# Side-chain substitutions in a minibinder against uroporphyrin-III C-methyltransferase

The target was a bacterial uroporphyrin-III C-methyltransferase.

Target sequence: MRAQIRIKRVYEDISADDGFRVLVDRLWPRGISKERAKLADWWKDIAPSPELRTWFGHKAERFAEFTEKYRAELSTGTAAPTHMATVAEHLAAGENVTLLYGAKDPAINQAVVLRDWMIGMMDK

Starting binder sequence: EIDWSKPNKYLKKLKLGGLLVTLLRKKDGFYELVLIAMARVKGNIFEIVGYKKIRSKRPISEEKVKREAEEAEKKAEEKIKRLLQ

All structures and effects on binding were computed rather than measured, with each outcome reflecting how a structure prediction model judged the interface.

## 1. Gly18Val/Met38Tyr

The binder mutant Gly18Val/Met38Tyr greatly underperformed the starting design in silico and was dropped. Gly18 had formed a backbone hydrogen bond with target Met122, while Met38 lay against target Ala88 and Met122. The mutant could not be placed reliably on the target. A branched valine or a rigid aromatic ring may have crowded this area, but their effects were not separated.

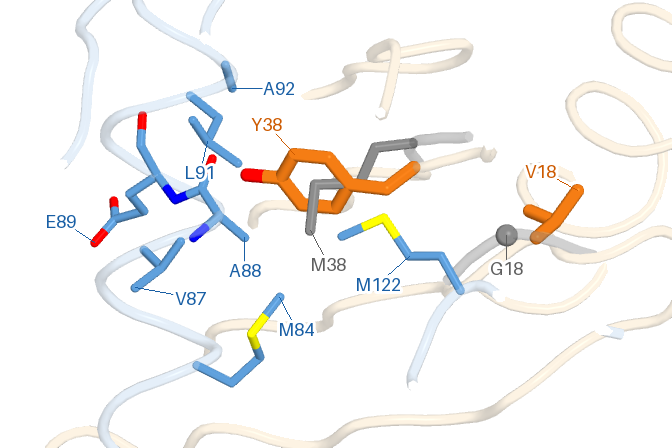
Gly18Val/Met38Tyr overlaid on the earlier pose, with old side chains gray, new ones orange and target residues, including Ala88 and Met122, blue. Each close-up shows one of several predicted models, with close polar atoms joined by dashes; the description keeps to bonds found in a majority of the models.

## 2. Leu16Arg/Leu19Glu

Predicted binding was much weaker with Leu16Arg/Leu19Glu, so the starting design was retained. Leu16, in a binder loop, had only grazed target Lys124, whereas Leu19 on strand 2 had rested against target Met84. No dependable binding arrangement emerged. A charged glutamate beside that hydrophobic methionine was a plausible cause, although Arg16 may have contributed.

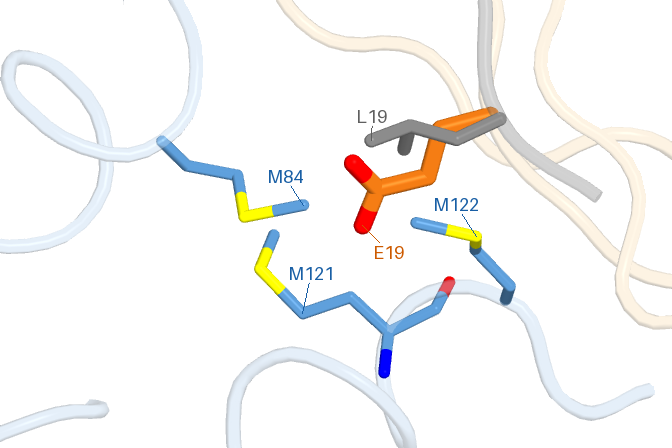
Leu19Glu overlaid on the earlier pose, near target Met84, Met121 and Met122.

## 3. Lys15Glu

Lys15Glu left the modelled interaction essentially unchanged and was not kept. Either residue at this binder loop position made only marginal contact with target Lys124. Reversing the charge might have attracted that lysine, but no salt bridge appeared.

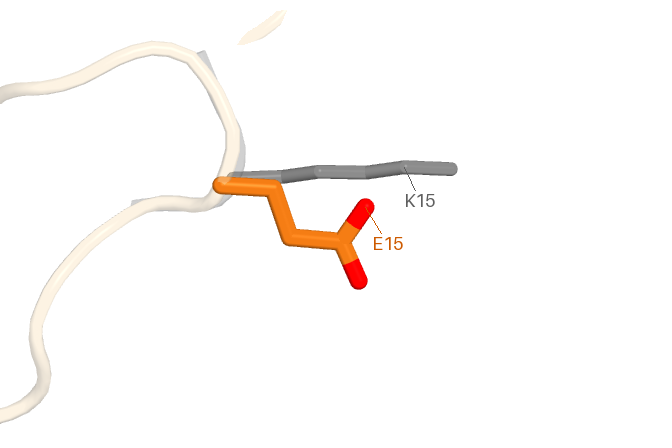
Lys15Glu, with no target residue near enough to be drawn.

## 4. Lys9Asn/Ile45Leu

Lys9Asn/Ile45Leu performed about as well as the starting design in silico and was set aside. On binder strand 1, the shorter Asn9 kept contact with target Ala85 but lost Thr82. On strand 4, Leu45 retained target Arg2 and Gln4 and added Ala3. Other binder residues also gained contacts with target Met121 and Ala85, so a more extensive set of contacts did not guarantee a better prediction.

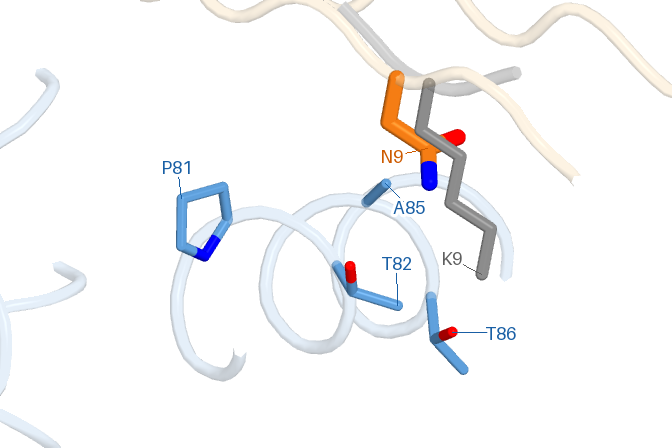
Lys9Asn beside target Pro81, Thr82, Ala85 and Thr86.

## 5. Lys15Tyr

With Lys15Tyr, predicted binding was about the same, and the starting design remained the best so far. The tyrosine scarcely reached target Lys124, although binder Lys13 gained a contact with target Met121. Basic, acidic and aromatic residues had now behaved alike at position 15, suggesting that its side chain contributed little.

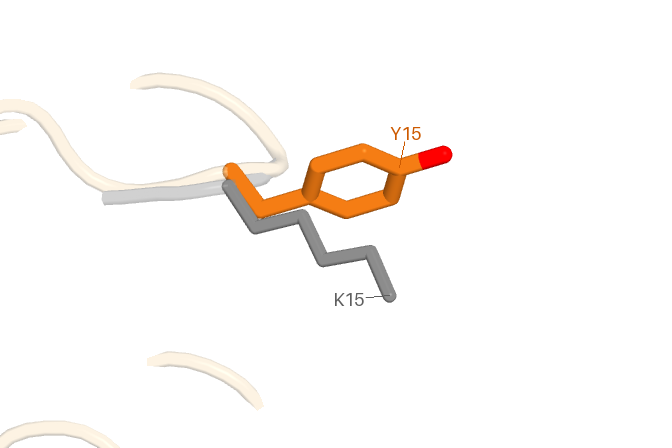
Lys15Tyr, with no target residue within drawing range.

## 6. Gly17Glu/Arg40Phe

The modelled interaction became much weaker with Gly17Glu/Arg40Phe, and the pair was discarded. Binder Gly17 had sat at the fringe of target Met122, Asp123 and Lys124. Arg40, on strand 3, had touched target Ile119 and formed a salt bridge with Asp123. The mutant's position on the target was uncertain. Removing the salt bridge while adding a negative charge near Asp123 could have been unfavorable, as could the added bulk, but neither substitution was tested alone.

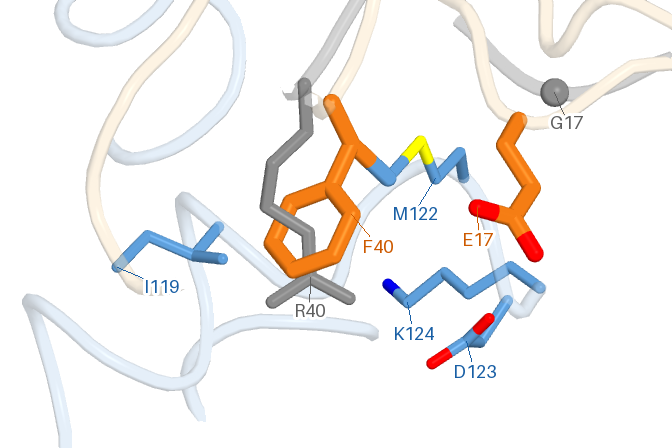
Gly17Glu/Arg40Phe near target Ile119, Met122, Asp123 and Lys124.

## 7. Arg25Asn

Arg25Asn underperformed the starting design in silico and was rejected. Arg25 on binder strand 2 had formed a salt bridge with target Glu89. The short, neutral asparagine found no lasting partner, and binder Ile36 also lost contact with target Ala88. The charge and reach of arginine therefore appeared useful here.

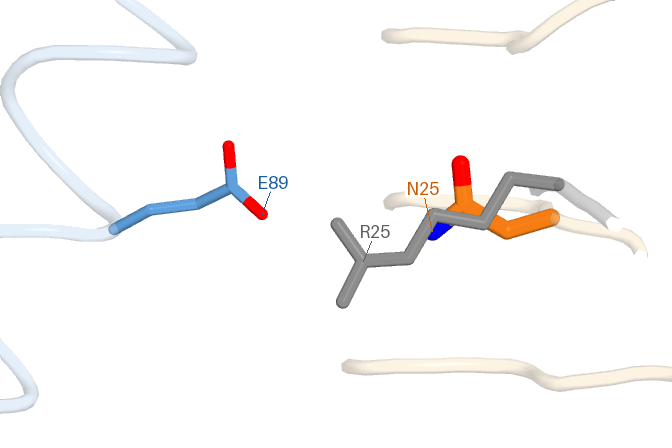
Arg25Asn and target Glu89.

## 8. Leu19Trp

Leu19Trp made predicted binding far weaker and was not carried forward. Leucine had fitted against target Met84, but with tryptophan the complex could not be modelled with confidence. Since both side chains are hydrophobic, the likely problem was size or shape: the broad indole ring may not have fitted among the nearby target methionines.

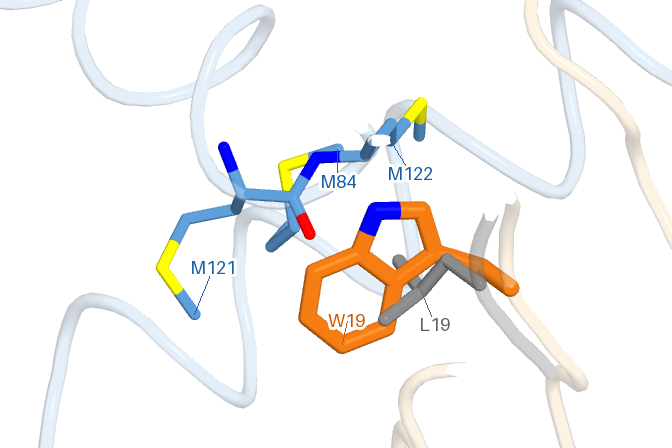
Leu19Trp beside target Met84, Met121 and Met122.

## 9. Leu11Glu

Leu11Glu also fell far below the starting design in silico and was dropped. Leu11 on binder strand 1 had nestled among target Pro81, Met84, Ala85 and Met121, and the mutant had no reliable placement. Burying a carboxylate in this nonpolar patch would probably cost its hydration without supplying a compensating partner.

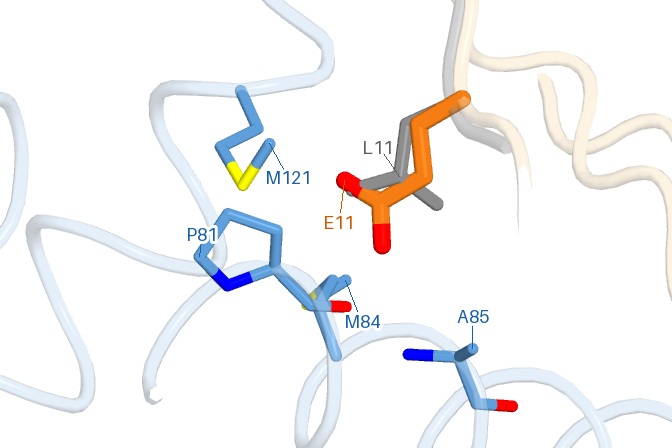
Leu11Glu overlaid on the earlier pose, among target Pro81, Met84, Ala85 and Met121.

## 10. Ala39Arg/Ile48Val

Ala39Arg/Ile48Val outperformed the starting design in silico and became the best design so far. Binder residue 39, on strand 3, still only brushed target Met122, and residue 48, on strand 4, still met target Ala92. Elsewhere, binder Leu19 gained target Met122 and binder Met38 gained target Leu91, while binder Ile36 lost target Ala88. The sheet may have settled differently against the target helices, but the contacts did not reveal which substitution was responsible.

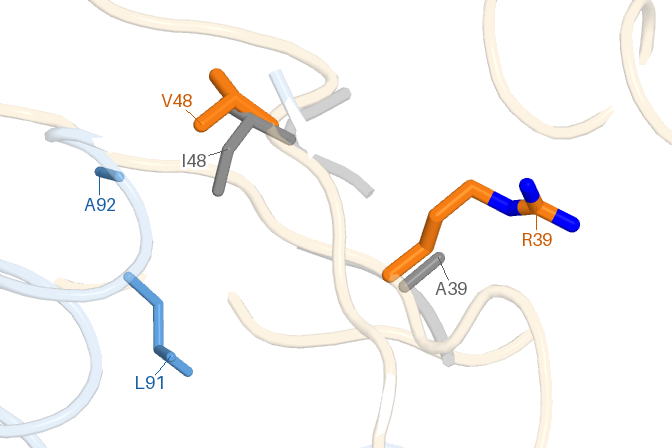
Ala39Arg/Ile48Val, shown with target Leu91 and Ala92.

## 11. Lys9Val

Adding Lys9Val strengthened the modelled interaction, and this mutant became the best design so far. In the preceding design, Lys9 had contacted target Thr82 and Ala85 and hydrogen-bonded to Thr86. Valine instead sat against target Pro81 and Ala85. Other contacts shifted too: binder Leu19 exchanged target Met122 for Met121, and binder Glu47 reached target Arg2.

A compact nonpolar side chain seemed to suit the proline and alanine well enough to outweigh the lost hydrogen bond. Polar Asn9 had brought no such gain, although it was tested alongside another substitution.

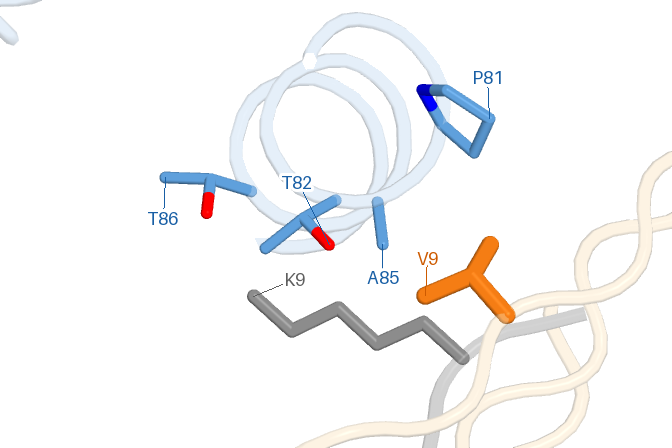
Lys9Val beside target Pro81, Thr82, Ala85 and Thr86.

## 12. Leu16Trp/Val48Ile

Predicted binding for Leu16Trp/Val48Ile was much weaker than for the best design so far, and neither substitution was kept. Trp16, like leucine, hardly engaged target Lys124. Ile48 kept target Ala92 and added contact with Leu91 and a backbone hydrogen bond to Met1. However, binder Gly18 lost its backbone bond to target Met122, and binder Leu19 left target Met84.

These strand 2 losses may have outweighed the gains. Either substitution could have caused them, since one put a bulky ring in the adjoining loop and the other reversed part of mutant 10.

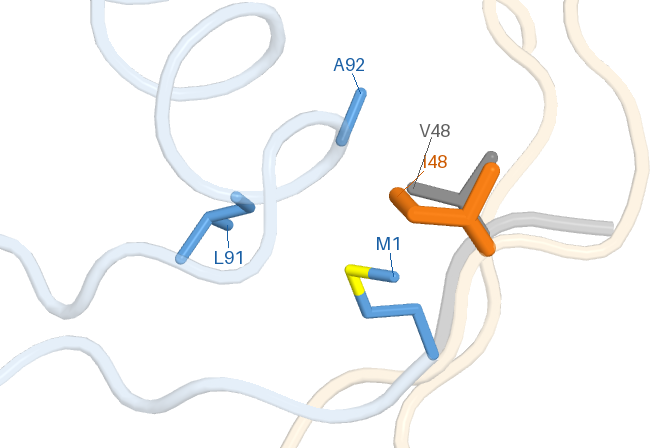
Val48Ile near target Met1, Leu91 and Ala92.

## 13. Tyr51Val

Tyr51Val roughly matched the best design so far in silico and was not adopted. Shortening this strand 4 side chain largely removed its contact with target Ala92. Meanwhile, binder Ile36 reached that alanine and binder Val48 reached target Leu91, perhaps compensating for the missing ring.

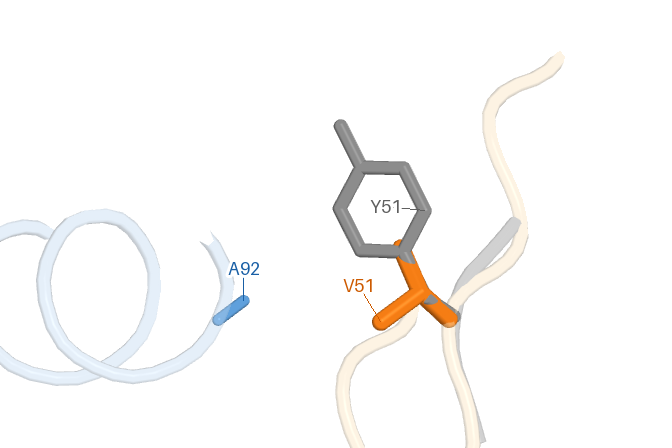
Tyr51Val and target Ala92.

## 14. Arg40Ile/Phe46Ala

Predicted binding was stronger with Arg40Ile/Phe46Ala, making this the best design so far. Ile40 gave up the salt bridge to target Asp123, but lay against Ile119, Met122 and Asp123 and formed a backbone hydrogen bond with Met122. Binder Ala46 kept the backbone bond to target Ala3 and the contact with Met122, while losing Ile5, Leu91 and Ile119. Among other shifts, binder Lys13 gained a hydrogen bond to the backbone of target Gly120, and binder Val21 and Met38 left target Ala88.

The smaller side chains may have let the binder approach the target's C-terminal backbone more closely. The gain belonged to the pair, as neither substitution was isolated.

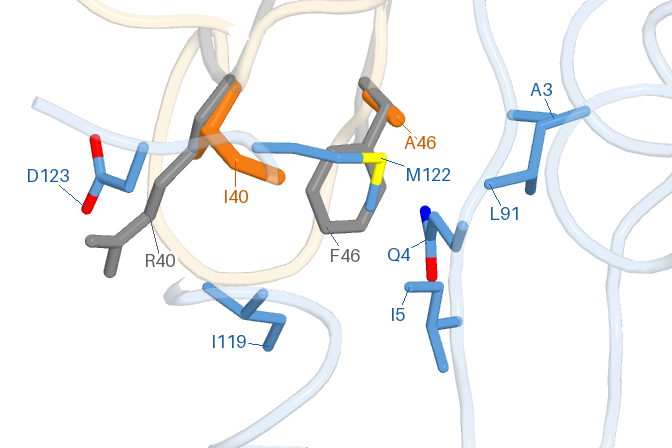
Arg40Ile/Phe46Ala with target residues including Ala3, Ile5, Leu91, Ile119, Met122 and Asp123.

## 15. Ala46Leu

Ala46Leu made no appreciable difference to the modelled interaction, so alanine stayed. Leucine preserved the backbone bond to target Ala3 and recovered contacts with Ile5 and Leu91. Other contacts were traded, with losses including the bond from binder Lys13 to target Gly120. These changes may have cancelled out, leaving no advantage to filling the space.

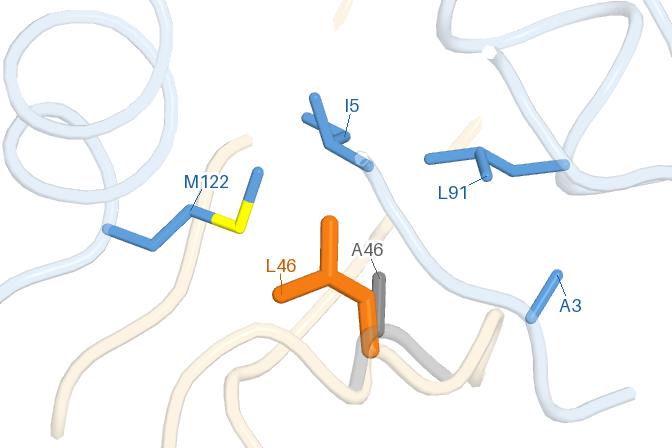
Ala46Leu among target Ala3, Ile5, Leu91 and Met122.

## 16. Met38Ile

Met38Ile was on a par with the best design so far in silico and was not retained. Isoleucine on binder strand 3 maintained contact with target Leu91 and Met122 but not Ala92, and binder Ala46 lost contact with target Met122. The position apparently tolerated another hydrophobic side chain of similar size.

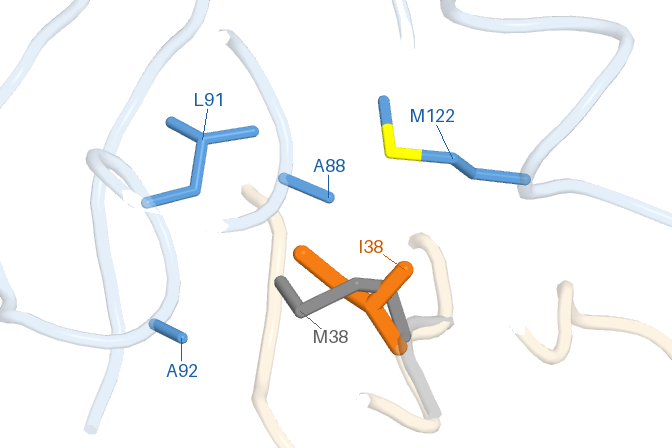
Met38Ile beside target Ala88, Leu91, Ala92 and Met122.

## The best design overall

The best design was mutant 14, which carried Lys9Val/Ala39Arg/Arg40Ile/Phe46Ala/Ile48Val. It far outperformed the starting design in silico, and its interface was predicted with confidence.

Final binder sequence: EIDWSKPNVYLKKLKLGGLLVTLLRKKDGFYELVLIAMRIVKGNIAEVVGYKKIRSKRPISEEKVKREAEEAEKKAEEKIKRLLQ

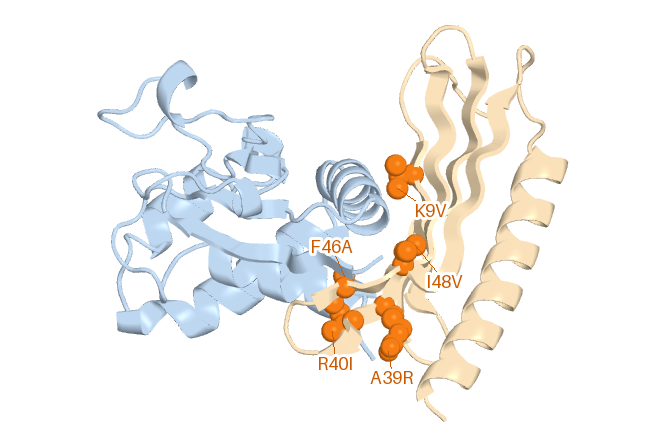
The whole final complex, with the target pale blue, the binder pale orange and side chains that differ from the start as orange spheres.

## What the predictions favored

The predictions favored aliphatic side chains of modest size against the target helices. Binder Val9, Leu11 and Leu19 covered the patch formed by target Pro81, Met84, Ala85 and Met121. Methionine or isoleucine at binder position 38 suited target Leu91 and Met122. Ile40 met target Ile119 and Met122, and binder Val48 met target Ala92, though each entered as part of a pair.

Polar contacts complemented this hydrophobic surface. Binder Gly18 and Ile40 made backbone hydrogen bonds to target Met122, while binder residues 44, 46 and 48 paired with the backbone of target Ile5, Ala3 and Met1. Alanine or leucine sufficed at position 46. Binder Arg25 was preferred over asparagine opposite target Glu89, and binder Glu47 formed a salt bridge with target Arg2, although its value was untested. The substitutions at binder positions 15 and 51 mattered little.

The clearest things to avoid in the binder were a negative charge at position 11, a bulky ring at 19 and loss of the Arg25 salt bridge. Double mutants also suggested caution over replacing Leu16, Gly17 or Gly18, or introducing Glu19, Tyr38 or Phe40, though their individual effects remained unresolved.